Q: What is the target?

A: It is a WYL domain-containing protein from Variovorax, possibly just one domain of it.

Q: The target sequence is MDTTSPPLDERLVTFTYRGWMFLCRAERIDDLTYRPVVRCQGRSDKPEDIELPDDTDNASYGTEAEALRHAEQQAVRWVHDRTSDGQGQM

The starting binder, a 91-residue minibinder, is DLEIVRELAAIARDDDRLERARRTRRLMRRYGAVRVARINMEVVRRLHPREARRNSFVVDEVLKNPDDPETAELLQRFLSAEYLEAYLAQQ

Predicted starting complex, target first:
Amino acid sequence: MDTTSPPLDERLVTFTYRGWMFLCRAERIDDLTYRPVVRCQGRSDKPEDIELPDDTDNASYGTEAEALRHAEQQAVRWVHDRTSDGQGQM
Amino acid sequence: DLEIVRELAAIARDDDRLERARRTRRLMRRYGAVRVARINMEVVRRLHPREARRNSFVVDEVLKNPDDPETAELLQRFLSAEYLEAYLAQQ
């Protein structure tokens, strides 16, 4: 019996990191590969809707879970680039 | 150090996000948070130096708040089963 569900390439994982809200998903790009996609929804006091630039060093991953983890990494790096740059110097 | 890498690899293979964070925190408490984070970063540096540089803030954050549960949650996001397993295979 087939236990494979339809692809979950539209499954969304949401989380907040340091006040920034993110939506992460694993976009299927062919039969067995996924790419991370990250959208930033901004902060509660300044809503935004930004799709983060692709992190092309690691273009695709073999599982949905691995792609989602890398989407989360991209989101976390993005926050640090935005705020740690200010933290490092003005 | 190999024992820590083996445990990190086992954690990274777990698809359960909450369980990964709990296991990472336990490992950090047992062996020292900064030591665990530095070992993971050394694995990444050996296999993908550009990624290690881009993610260098992770060790810095662990150093700032070694006992904070959110620090374990941060670190588990940066475990790579691929890199940890490749590192072990080279030993």

Where is the site?

A: It spans the target's helical face from E66 to H80, strand residues F15 and Y17, and loop residues R18, D55 and T56. All structures and binding effects here are computed, not measured.

Q: Starting from that binder as the working design, is L to S at position 79 a predicted gain, loss or neutral change?

A: Neutral, so it is not kept. This loop residue loses its backbone hydrogen bond with target R69, as does binder A12, suggesting those bonds matter little.

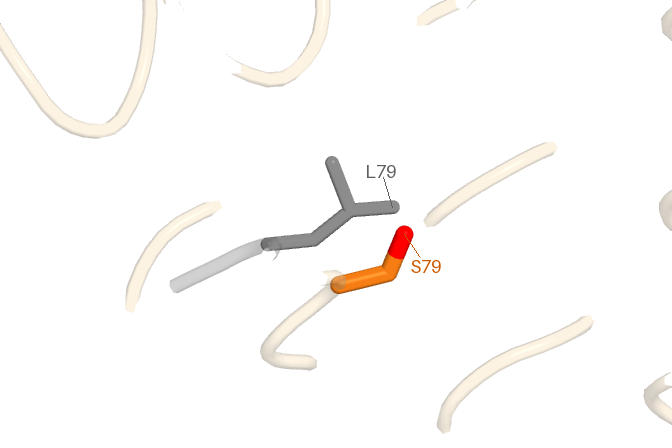
L to S at position 79, with old side chains gray and new ones orange; target residues, blue in close-ups, are too distant to appear here. Throughout, dashed lines are the polar contacts of just the one model drawn; the text follows the consensus of the predictions, so the two can differ.

Q: Is binding predicted to weaken with F to E at position 57, Q to I at 76 and E to Y at 82?

A: Yes, greatly. Binder F57, in helix 4, packs against target V76, R77 and H80. Glutamate gives that up and sits near the like-charged target D81, a plausible cause. The pose shifts, and binder Y82's new contacts with target Y61 and E66 do not compensate.

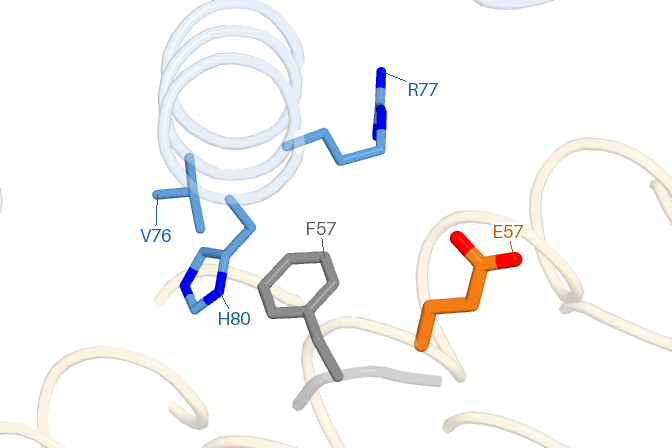
F to E at position 57, beside target V76, R77 and H80.

Q: How does predicted affinity compare after D to E at position 15, N to A at 55 and L to Y at 79?

A: It falls far short, with no reliable pose. Alanine cannot make binder N55's side-chain hydrogen bond to target R77, but either loop substitution could also be responsible.

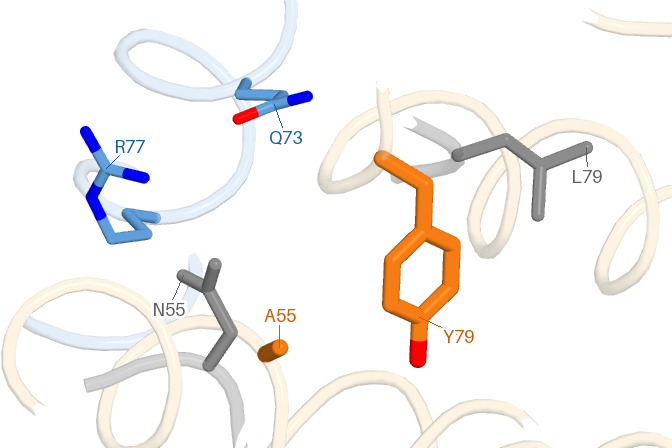
N to A at position 55 and L to Y at 79, overlaid on the earlier pose near target Q73 and R77.

Q: Do R to E at position 54, F to H at 57 and K to Y at 64 strengthen predicted binding?

A: No, it gets much weaker. Histidine keeps phenylalanine's partners, but the pose shifts and binder R54's salt bridge to target D55 disappears. An acid may suit that acidic loop poorly.

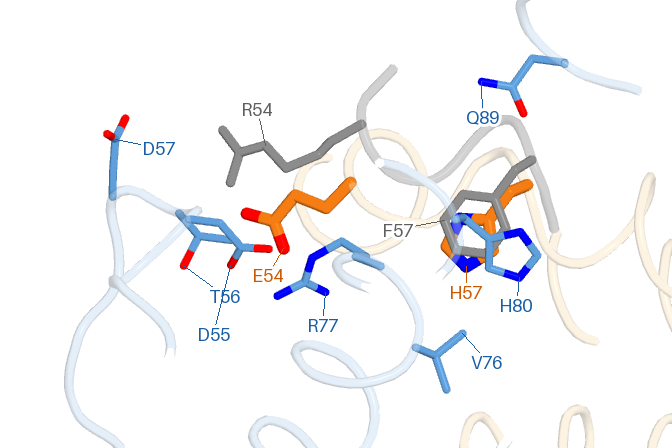
F to H at position 57 and R to E at 54, near target D55, T56, R77 and H80.

Q: With F to Y at position 57 and E to Y at 61, would predicted binding stay the same?

A: No, it would decrease. Binder Y57 packs as before, while position 61 trades its salt bridge with target R18 for a hydrogen bond. Losing the charge pairing may be the cost.

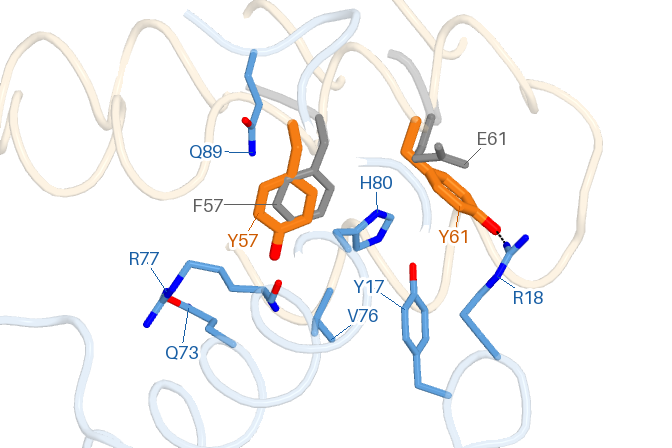
F to Y at position 57 and E to Y at 61, near target R18, V76, R77 and H80.

Q: Does F to Y at position 78 favour or disfavour predicted binding?

A: It favours binding, and this becomes the working design. The helix 5 ring stays against target Q73, while binder L74 takes over packing on target V76 and binder R17 reaches target V13. A hydroxyl may suit these polar surroundings, though the contacts do not establish why.

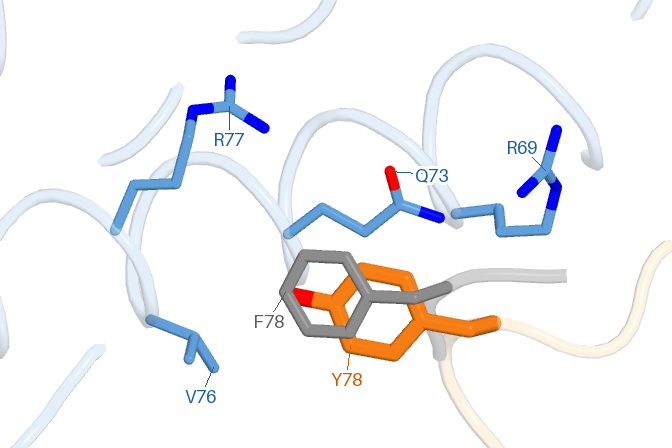
F to Y at position 78, near target Q73, V76 and R77.

Q: Gain, loss or neutral in the predictions: E to L at position 70, Q to F at 76 and Y to L at 83?

A: A large loss, leaving no dependable pose. The original residues only graze the target: position 70 near target R18, 76 near target E72 and 83 near target H70. Such light contacts do not explain the result.

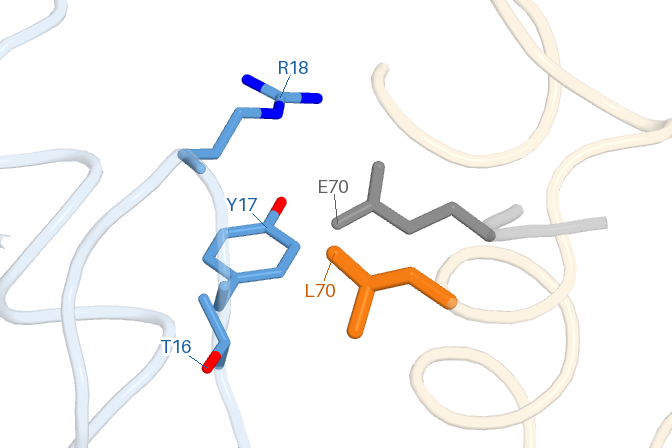
E to L at position 70, overlaid on the earlier pose near target T16, Y17 and R18.

Q: Is the design with E to D at position 51 and E to A at 82 predicted to bind less well?

A: Yes, much less well. The shorter aspartate loses binder E51's light contact with target H70 and Q73, and binder R17 loses its salt bridge to target E72. Alanine removes a like-charge pairing with target E66, yet the design still suffers, perhaps because position 51 needs reach.

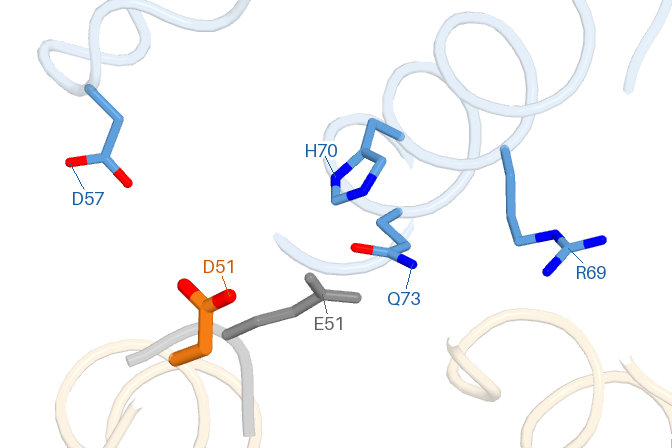
E to D at position 51, near target R69, H70 and Q73.

Q: How does K to R at position 64 compare in predicted affinity?

A: It matches the working design closely and is not kept. This helix 4 residue exchanges packing on target M90 for proximity to the like-charged target R18; apparently neither matters much.

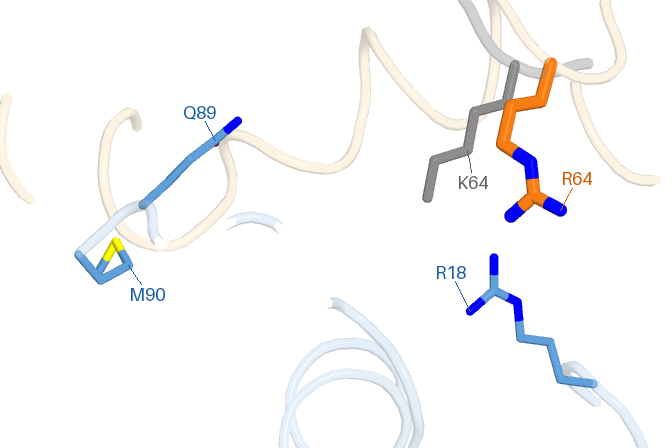
K to R at position 64, near target R18, Q89 and M90.

Q: Do R to H at position 17, R to Y at 54 and L to I at 74 strengthen modelled binding?

A: No, it weakens sharply. Position 17 loses its salt bridge with target E72, and position 54 leaves target R77 and hydrogen-bonds to target D57. Isoleucine keeps leucine's partners, but binder F57 slips off target V76 and R77, and binder E61 loses its bridge to target R18. The damage looks distributed.

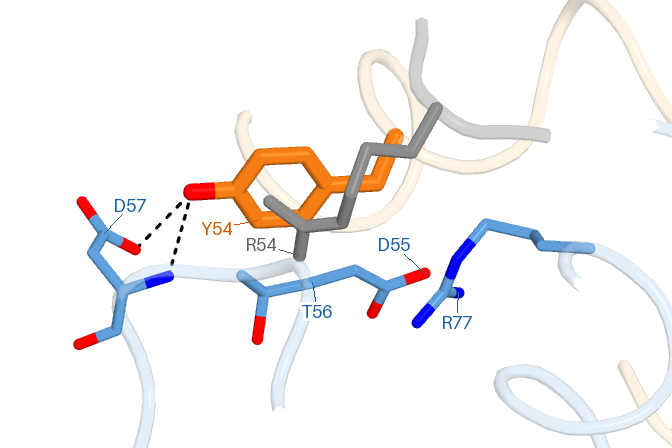
R to Y at position 54, near target D55, T56, D57 and R77.

Q: If F to W at position 57 and L to V at 79 were the only differences, would predicted binding hold steady?

A: No, it would increase, and both carry forward. Tryptophan packs on the same target V76, R77 and H80, while position 79 still only brushes target R69. The broader ring probably covers that patch better, though its effect is not isolated.

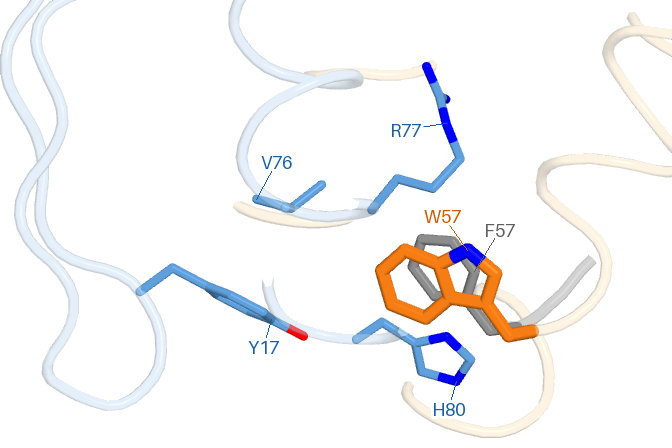
F to W at position 57, near target Y17, V76, R77 and H80.

Q: Do M to F at position 28, R to F at 77 and S to M at 80 favour or disfavour predicted binding?

A: They favour it, and all join the working design. Binder F77 gives up arginine's salt bridge with target E72 but adds target Y17 to its packing on F15, E72 and V76, plausibly a good setting for an aromatic ring. Binder M80 trades a hydrogen bond to target E66 for packing that extends from target R69 to H70. Position 28 makes no lasting contact. Binder W57 leaves target V76, and binder E61's salt bridge goes. Credit cannot be divided.

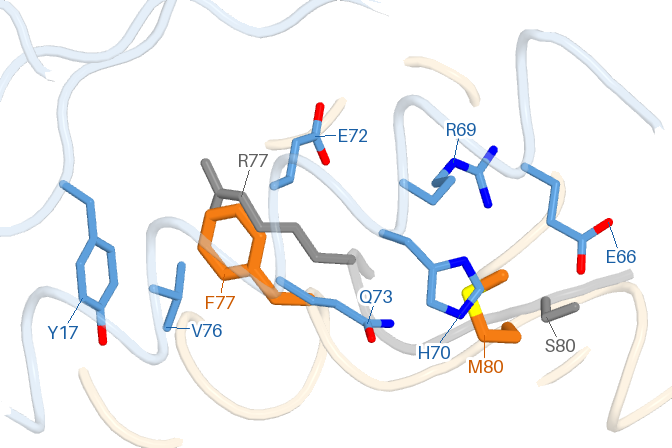
R to F at position 77 and S to M at 80, near target Y17, R69, H70, E72 and V76.

Q: Is E to L at position 51 a predicted gain, loss or neutral change?

A: A large loss. Glutamate now hydrogen-bonds to target H70, whereas leucine can only rest against it. Binder R54 and Y78 also lose contacts with target R77, suggesting that this polar link steadies the wider interface.

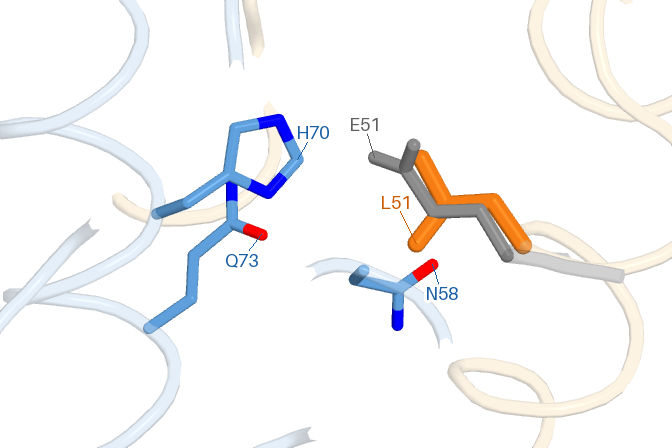
E to L at position 51, near target N58, H70 and Q73.

Q: Is predicted binding weaker with E to W at position 61, K to R at 64 and E to Q at 82?

A: Yes, it is weaker. None of the old residues holds a steady contact. Binder W61 gains packing on target H80 and D85, and binder R64 bonds to the latter's backbone. However, binder E51 loses target H70, and binder Y78 loses target V76 and R77, which may outweigh those additions.

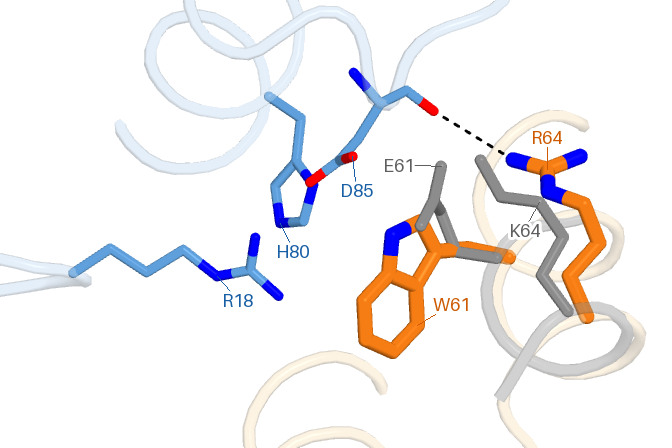
E to W at position 61 and K to R at 64, near target R18, H80 and D85.

Q: How does predicted affinity compare with R to M at position 17 and S to R at 56?

A: It falls short. In helix 2, methionine packs on target F15 and E72, where arginine only grazed F15. Position 56 stays out of contact, but its binder neighbour N55 loses the hydrogen bond to target R77, and binder L74 and Y78 lose packing. The cost may be indirect.

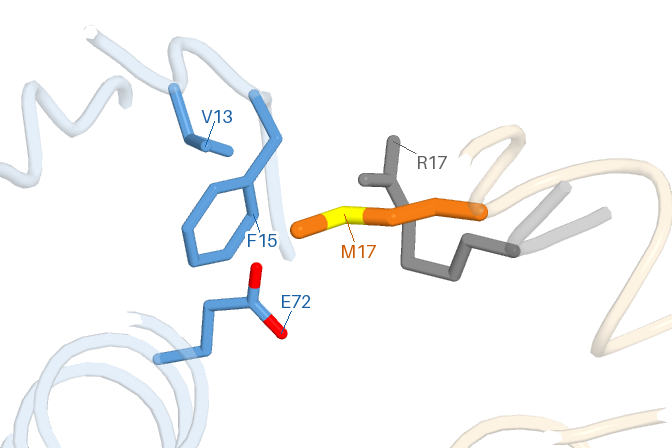
R to M at position 17, near target V13, F15 and E72.

Q: Do E to A at position 51, R to Q at 54 and L to P at 74 strengthen predicted binding?

A: No, it is far weaker, and no trustworthy pose emerges. The originals contact target H70, T56 with R77, and H80, respectively. Alanine cannot supply glutamate's hydrogen bond, and proline may disrupt helix 5.

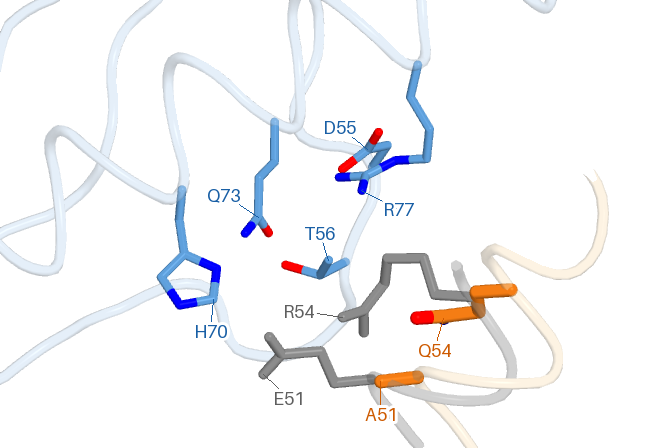
R to Q at position 54 and E to A at 51, overlaid on the earlier pose near target T56, H70 and R77.

Q: With only Y to R at position 78, would predicted binding remain the same?

A: No, it would drop steeply, with no convincing pose. Tyrosine packs on target Q73 and V76 and hydrogen-bonds to the backbone of target Q73 and R77. Arginine removes the ring and brings positive charge near target R77, both plausible penalties.

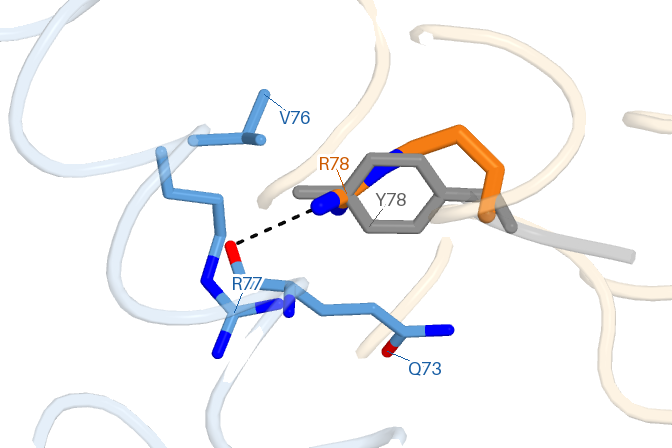
Y to R at position 78, overlaid on the earlier pose near target Q73, V76 and R77.

Q: Do R to M at position 17 and E to W at 61 favour or disfavour predicted binding?

A: Neither, so they are not kept. Methionine again packs on target F15 and E72, and tryptophan on target H80 and D85. Both seem tolerated, hinting that their companion substitutions caused the earlier losses.

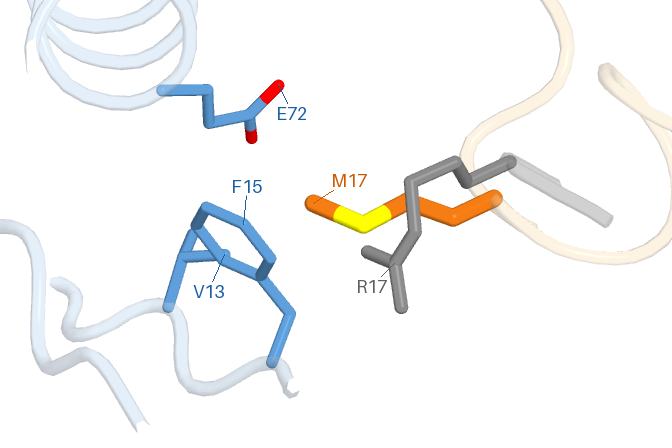
R to M at position 17, beside target V13, F15 and E72.

Q: Which design is best overall?

A: It has F28, W57, F77, Y78, V79 and M80, and is predicted to bind far better than the start, with a confidently modelled interface. Its sequence is DLEIVRELAAIARDDDRLERARRTRRLFRRYGAVRVARINMEVVRRLHPREARRNSWVVDEVLKNPDDPETAELLQFYVMAEYLEAYLAQQ

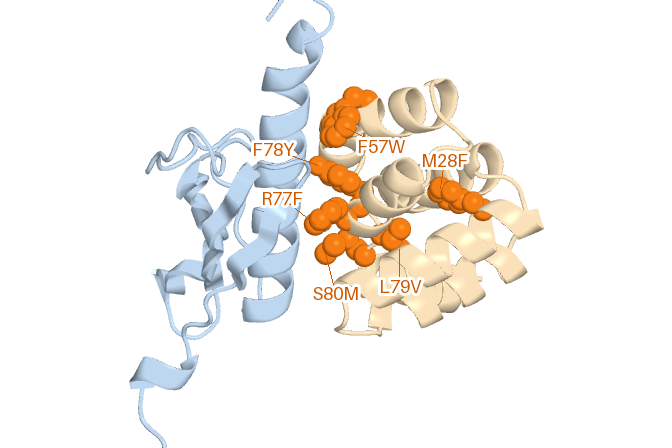
The final complex, with target pale blue, binder pale orange and substituted side chains as orange spheres.

Q: What does this target want from a binder?

A: The predictions favour aromatic packing supported by polar links. The clearest single-substitution evidence is for tyrosine at position 78, against target Q73 and V76, and glutamate at 51, bonding to target H70. Supported only in combination are tryptophan at 57 on target R77 and H80, phenylalanine at 77 beside target F15 and Y17, and methionine at 80 on target R69 and H70. Binder R54, N55 and L74 appear worth keeping.

The predictions disfavour leucine at 51 and arginine at 78 and, less certainly, short side chains at 51, acids at 54 or 57, and proline in helix 5. Extra peripheral contacts from positions 17 and 61 bring no predicted gain.